User: The target is a bacterial thioredoxin: MVLKFTDANFEDEVINSDMPVLVDFWAEWCGPCRMIAPIIERLAIDYLGQVKVGKLNVDENRETAIALGIMSIPTVMIFKDGKVLDTIIGYQPENVFREKIEKALKK
The starting binder is a nanobody: QVQLQESGGGLVQAGGSLRLSCAASGSGSSIKSAGWYRQAPGKQRELVAVITLKGTRYADSVKGRFTISRDNAKNTVYLQMDSLRPEDTAVYYCNALVDHYVPAYYWGQGTQVTVSS

The predicted pose of the binder on its target:
């Protein structure tokens, strides 16, 4: 359900995607990252077929995080047509993620 | 606020050794992962070594000669550089993911390493 994005597959899976992509930038030791994980899992289920939902571990995939200018974690980015449409920094309640996904689906 | 302080650079003859240090400031801060990068004049910055909770990774050009390590009690990451070559001459930068209130990336200001033949 929640896809695994890496430095190796990011271009194909995220940039070249035909649908919007939500990417959760996280690390295993990051407490606030774990707080949003259930939200990300629910979004992956609820938007299956409409939005590609995945996560990228920033300890293992530093090139992508640096290239995108990730300054802190958790950060969630929503991509559409290969461009960053929205960025969500830190813990946010689930409705914030849903509002931004719905915007991406209408644009 | 968190800052990274690099030290240990300098002038050394080919075949010599240097040890770089990257220490994070800030009471209660903790380096979780770090990388050393280098940039020679006229070249793009390149990855040298990375240390995470799961292990280490090295650029092919330094494998077997450089060792990245850390000392959690000192909140410091090291790069031991052995068998230095003139092509290792560069400014070396530390980049660390530091856990301090908000987990964030930090860059050091850089330390010059010059290897003479």
């Amino acid at each position: 359900m929640v896809l695994k994005f890496t430095d190796a597959n990011f271009e194909d899976e995220v940039i070249n995607s035909d649908m919007p992509v939500l990417v959760d930038f996280w690390a295993e030791w990051c407490g606030p990252c774990r707080m949003i994980a259930p939200i990300i899992e629910r979004l992956a289920i609820d938007y299956l077929g409409q939005v590609k939902v995945g996560k990228l571990n920033v300890d293992e995939n530093r090139e992508t995080a640096i290239a995108l200018g990730i300054m802190s974690i958790p950060t969630v980015m929503i991509f559409k047509d290969g461009k960053v449409l929205d960025t969500i920094i830190g813990y946010q309640p689930e409705n914030v993620f849903r509002e931004k996904i719905e915007k991406a689906l209408k644009k | 606020q968190v800052q990274l302080q690099e030290s240990g650079g300098g002038l050394v003859q080919a075949g010599g050794s240097l040890r770089l240090s990257c220490a994070a400031s800030g009471s209660g801060s903790s380096i979780k992962s770090a990388g050393w990068y280098r940039q020679a004049p006229g070249k793009q910055r390149e990855l040298v070594a990375v240390i995470t909770l799961k292990g280490t990774r090295y650029a092919d050009s330094v494998k077997g000669r450089f060792t990245i390590s850390r000392d959690n009690a000192k909140n410091t990451v090291y790069l031991q550089m052995d068998s230095l070559r003139p092509e290792d001459t560069a400014v070396y930068y530390c980049n660390a993911l530091v856990d301090h209130y908000v987990p964030a990336y930090y860059w050091g200001q850089g330390t010059q390493v010059t290897v003479s033949s």
Where do they meet?

Expert: Numbering sequentially along each chain, the site covers the target's loops around W29, D59 and I73 and the helix bearing R62, E63 and I66. The binder's K32, L53, L97 and D99 pack against target W29, its S33 and N95 hydrogen-bond to R62, and its K54 forms salt bridges with E28 and E60. In CDR3, P103 and Y105 pair backbone to backbone with target I73 and M71. All structures and binding effects here are computed predictions, not measurements.

User: What does R57K/V102G/P103G do to the binder?

Expert: Predicted binding is improved, and this becomes the running best. Position 57 in CDR2 gives up its salt bridge to target E63, and position 102 its faint contact with S72. G103 keeps the backbone bond to I73 without proline's packing on W29 and I73. These losses don't explain the gain. The glycines may let CDR3 settle more comfortably, but no mutation is isolated.

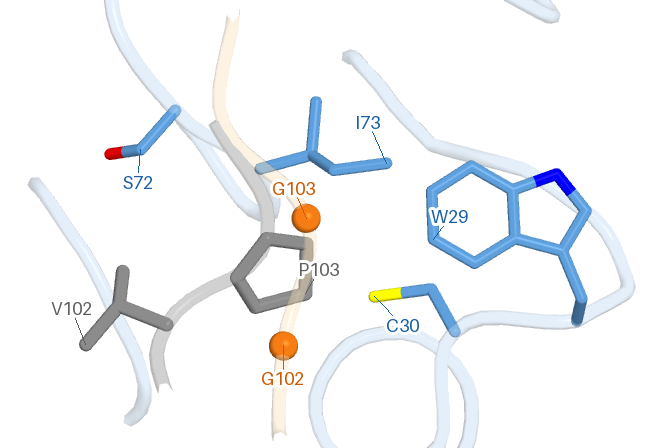
P103G and V102G near target W29, C30, S72 and I73, with old side chains gray, new ones orange and target residues blue. Each close-up shows one of several predicted models, with close polar atoms joined by dashes; the text counts only contacts that most of the models share.

User: What about G103A?

Expert: It scores far below the running best, with no reliable pose. Binder G103 bonds to target I73 through its backbone, and may need a conformation that alanine disfavors. Proline is accommodated here in the starting design, so size alone is an unlikely explanation.

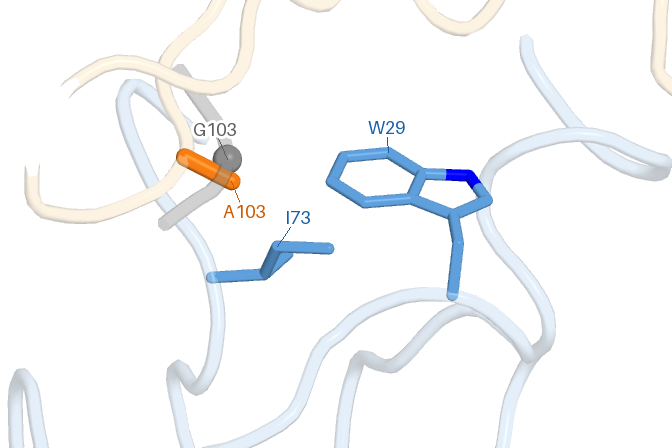
G103A beside target W29 and I73.

User: And S33I, in CDR1?

Expert: Predicted binding is sharply reduced. The serine hydrogen-bonds to target R62, whereas the isoleucine variant cannot be placed with confidence. A branched hydrocarbon lacks the hydroxyl and probably crowds this polar spot.

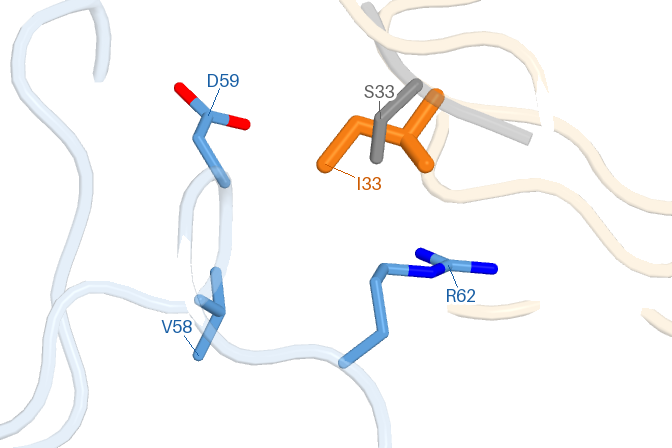
S33I with target V58, D59 and R62.

User: How does L53F/A96L/G103T fare?

Expert: It falls far below the running best and has no dependable pose. Binder L53 only grazes target W29 and D59, and A96 grazes R62, so larger residues may not fit. Replacing G103 could be enough, given the alanine result, but the effects can't be separated.

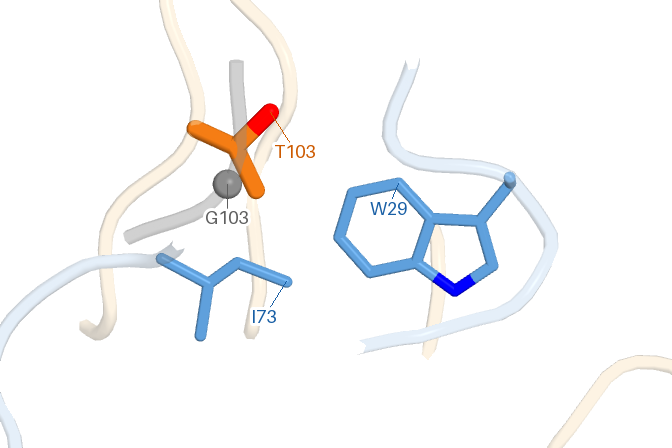
G103T near target W29 and I73.

User: What happens with A104G?

Expert: This variant is predicted to bind more weakly. The CDR3 alanine packs against target S72, while glycine only brushes M71 and S72. Binder Y105 regains a hydrogen bond to the V58 backbone but stops packing on M71. The methyl group may help seat this stretch of loop.

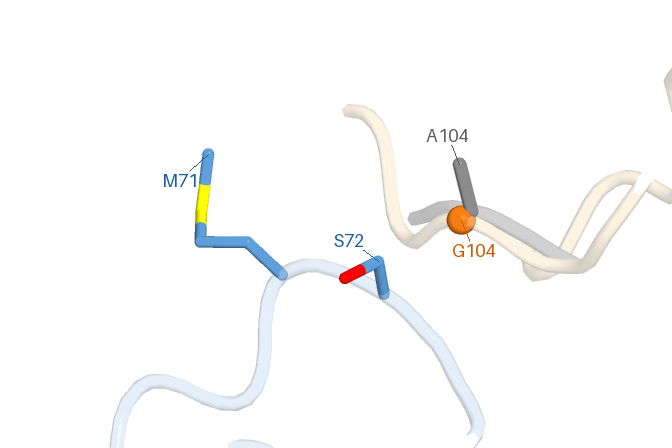
A104G alongside target M71 and S72.

User: And S33T/G102I/G103A?

Expert: It scores far below the running best, with no convincing pose. Binder G102 has no stable target contact to lose, but S33 and G103 bond to R62 and I73. G103A is already very damaging alone, so this says little about threonine at 33 or isoleucine at 102.

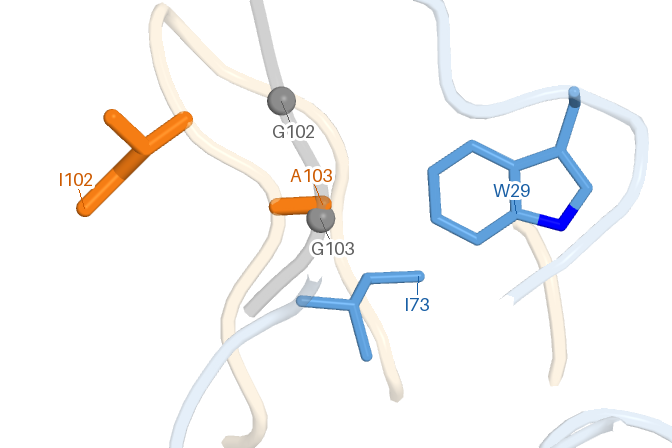
G103A and G102I near target W29 and I73.

User: What does S33R do?

Expert: Predicted binding is greatly reduced, and the pose becomes uncertain. A long, positive side chain replaces the small hydroxyl that bonds to target R62, so both crowding and charge repulsion are plausible.

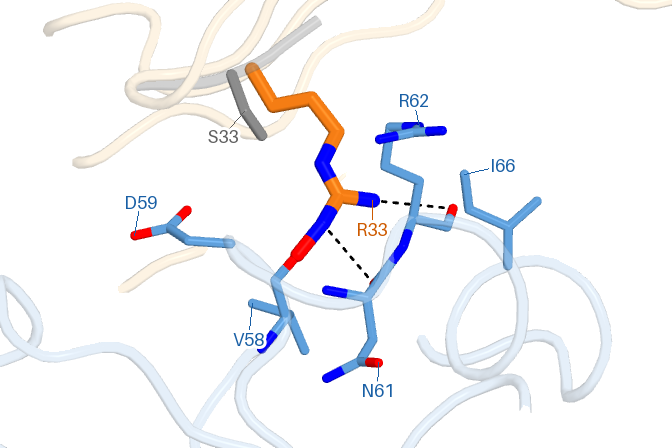
S33R among target V58, D59, N61, R62 and I66.

User: How about G35L/V50T/D99Y?

Expert: The variant is predicted to bind much more weakly, and no pose is trustworthy. Binder G35 and V50, in CDR1 and CDR2, lie at the edge of target R62, while D99 rests against W29. Leucine or tyrosine might be too bulky, and threonine changes polarity, but none is tested alone.

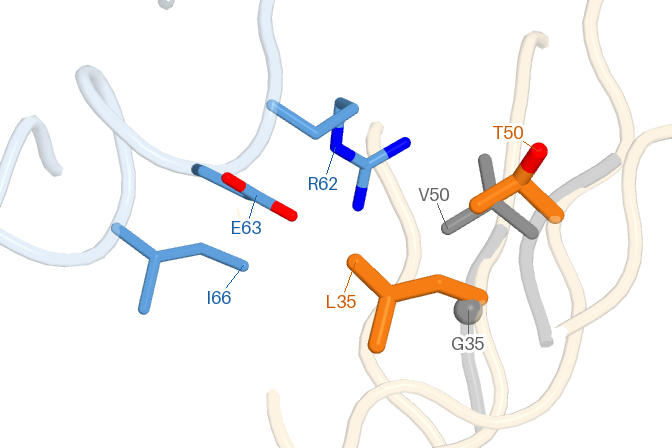
G35L and V50T facing target R62, E63 and I66.

User: And D99P?

Expert: It scores above the running best and takes its place. Both residues pack against target W29, but proline offers the indole an uncharged ring and may stiffen CDR3. Elsewhere, binder T52 gains packing on R62, and Y105 shifts from V58 to I66, which Y37 stops packing against.

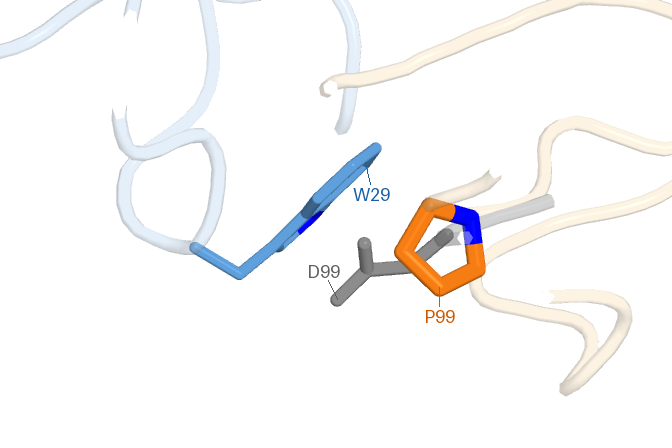
D99P next to target W29.

User: What comes of S33R/G103F/Y105F?

Expert: Predicted binding is heavily reduced, leaving no reliable pose. In the running best, binder S33 bonds to target R62, G103 to I73, and Y105 lies against I66, I70 and M71. S33R alone could account for the drop, so Y105F can't be judged here.

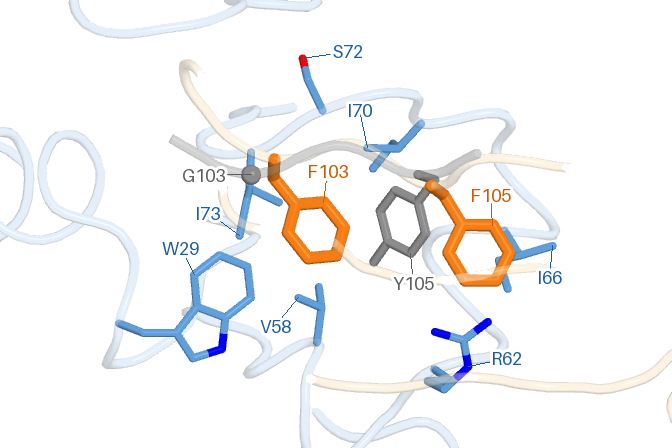
Y105F and G103F overlaid on the earlier design's pose, with target W29, V58, R62, I66, I70, S72 and I73.

User: What about K54R, in CDR2?

Expert: It scores below the running best. Arginine still packs against target E60 but loses lysine's salt bridge, and binder Y37 loses a hydrogen bond to E63. The charge is the same, so lysine's reach and compact tip presumably suit this spot better.

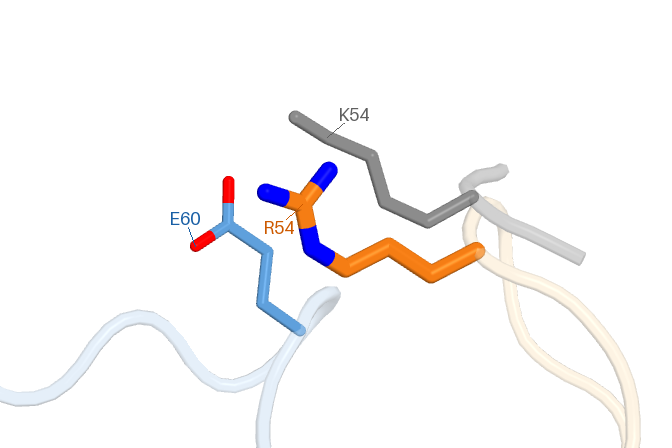
K54R beside target E60.

User: And N95L/L97F/G103L?

Expert: This one is predicted to bind far more weakly, with no settled pose. Leucine at 95 cannot make asparagine's side-chain hydrogen bond to target R62, phenylalanine enlarges a residue already against W29, and the glycine that pairs with I73 is replaced. Any of these could contribute.

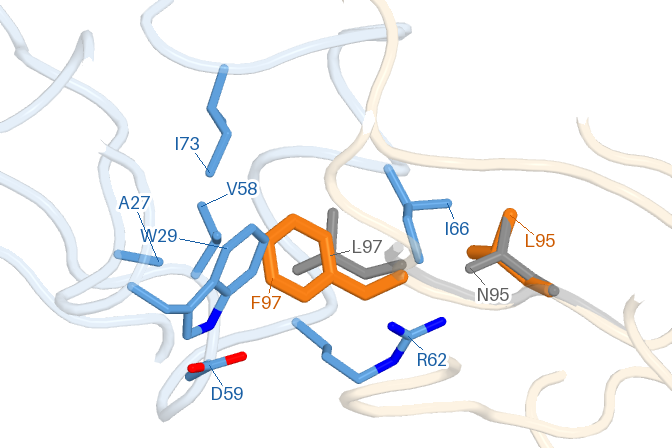
L97F and N95L overlaid on the earlier design's pose, with target A27, W29, V58, D59, R62, I66 and I73.

User: How does S33Q do?

Expert: It scores far below the running best and yields no credible pose. Glutamine can hydrogen-bond, yet it fares like isoleucine and arginine. All are larger than serine, which suggests there is little room beside target R62.

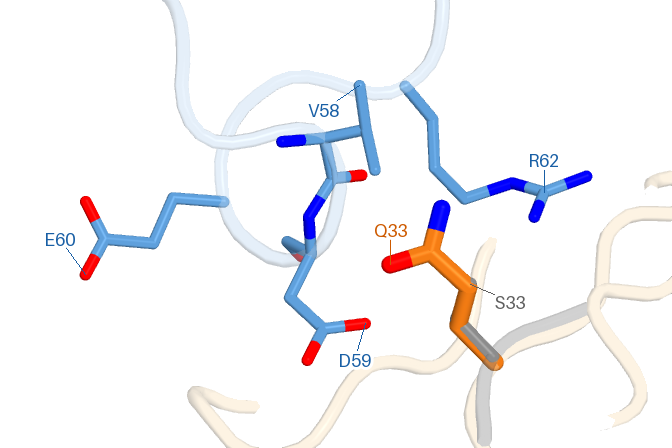
S33Q overlaid on the earlier design's pose, with target V58, D59, E60 and R62.

User: What does L53F/N95G/G102S give?

Expert: Predicted binding is much reduced, and the binder can't be confidently placed. Glycine at 95 removes a side chain that bonds to target R62. Binder L53 skims D59, and G102 skims W29, C30, P32 and I73, so added bulk there might also interfere. The cause remains open.

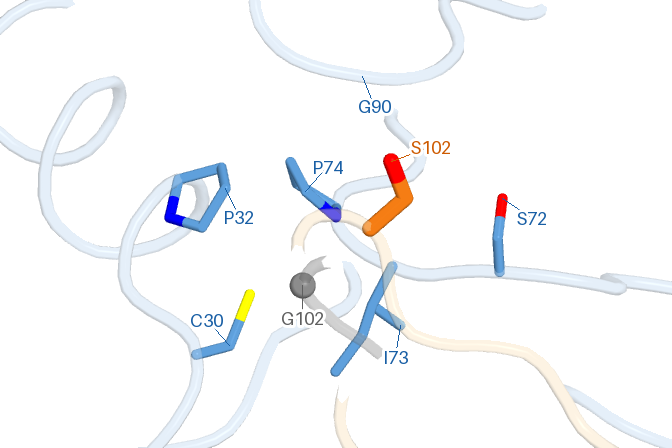
G102S overlaid on the earlier design's pose, with target C30, P32, S72, I73, P74 and G90.

User: And K32M/N95D/Y105F?

Expert: This variant is predicted to bind more tightly and becomes the running best. Binder M32 packs against target W29 as lysine does, without the charge. D95 makes a salt bridge to R62 in place of asparagine's hydrogen bonds. F105 keeps the backbone bond to M71 and the packing on I66, I70 and M71, and adds V58.

Nearby, binder S33 gains bonds to D59 and R62, and Y37 switches its hydrogen bond from E63 to R62, while T52 and K54 lose some packing. Better charge pairing and hydrophobic fit may both help, but the credit belongs to the set.

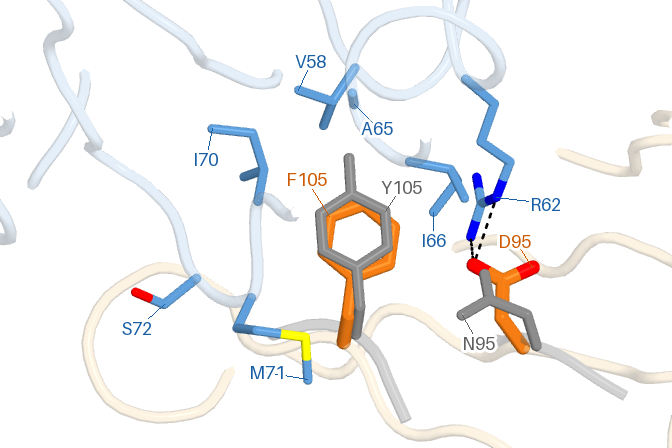
Y105F and N95D with target V58, R62, A65, I66, I70, M71 and S72.

User: What about Y101V?

Expert: Predicted binding is essentially unchanged, so the running best stays. The CDR3 tyrosine only brushes target P32 and I73, and valine brushes P32, while binder F105 picks up packing on R62. The aromatic ring at 101 seems to contribute little.

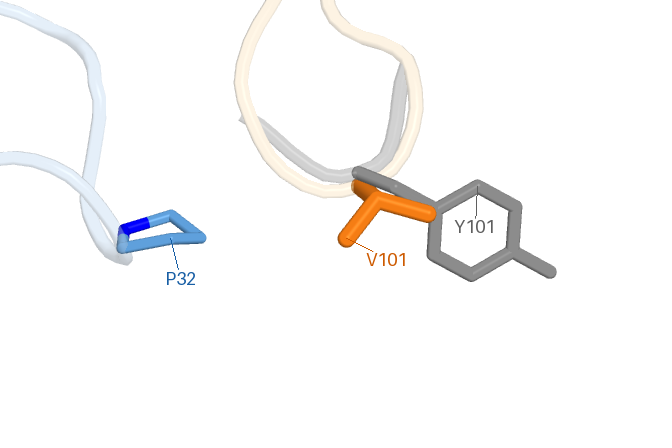
Y101V near target P32.

User: And A96I/Y101V/A104K?

Expert: It scores about level with the running best and isn't carried forward. Before and after, binder position 96 makes only glancing contact with target R62, 101 with P32, and 104 with M71 and S72. These side chains probably point away from the core of the interface. Lysine's acceptance at 104 fits the idea that having a side chain there matters more than its identity.

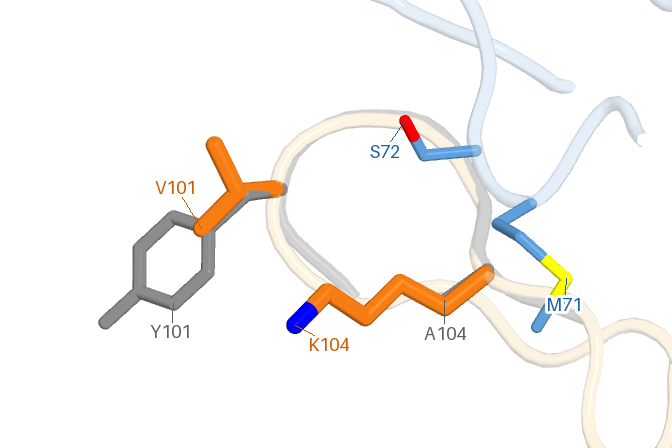
A104K and Y101V, with target M71 and S72.

User: How does M32D/D95N/P99G fare?

Expert: It is predicted to bind much more weakly, without a dependable pose. Binder M32 and P99 both pack against target W29, and aspartate and glycine offer less nonpolar surface. D95N gives up the salt bridge to R62, though earlier designs hold a pose with asparagine. That casts suspicion on the changes beside W29 without isolating either.

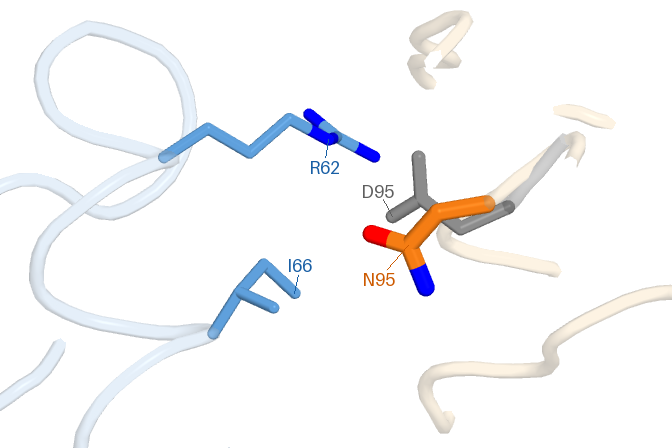
D95N overlaid on the earlier design's pose, with target R62 and I66.

User: Which design is best overall?

Expert: The one carrying K32M/R57K/N95D/D99P/V102G/P103G/Y105F, which scores far above the start and has a confidently predicted interface.
Its sequence is: QVQLQESGGGLVQAGGSLRLSCAASGSGSSIMSAGWYRQAPGKQRELVAVITLKGTKYADSVKGRFTISRDNAKNTVYLQMDSLRPEDTAVYYCDALVPHYGGAFYWGQGTQVTVSS

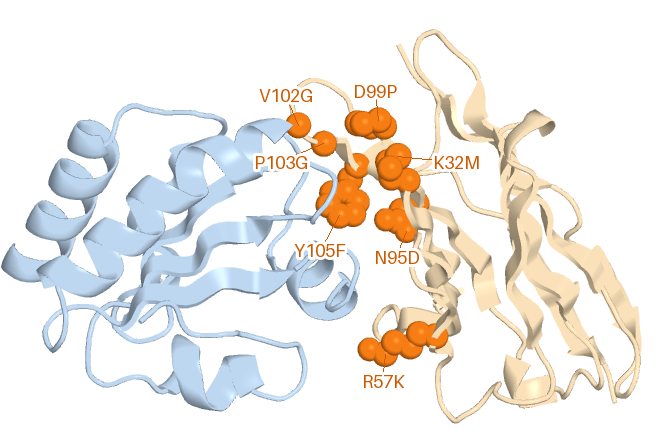
The final complex, with the target pale blue, the binder pale orange and side chains that differ from the start as orange spheres.

User: So what does this target want from a binder?

Expert: The predictions favor small or precisely placed polar partners around target R62: serine at binder position 33, which also bonds to D59, aspartate at 95, and the framework's Y37. Around target W29 they favor nonpolar packing from M32, L97 and P99, with proline's benefit shown on its own. Lysine at 54 suits the acidic E28 and E60.

Along target M71 to I73, they favor backbone pairing from G103 and F105, with the phenyl ring against V58, I66, I70 and M71. The support for M32, D95, G103 and F105 over the starting residues comes from combined mutations. Positions 96 and 101 look more tolerant.

The predictions argue against bulky residues at 33, alanine at 103, glycine at 104 and arginine at 54. Larger residues at 103 and stripping the packing from W29 also look risky, though those appear only in combinations.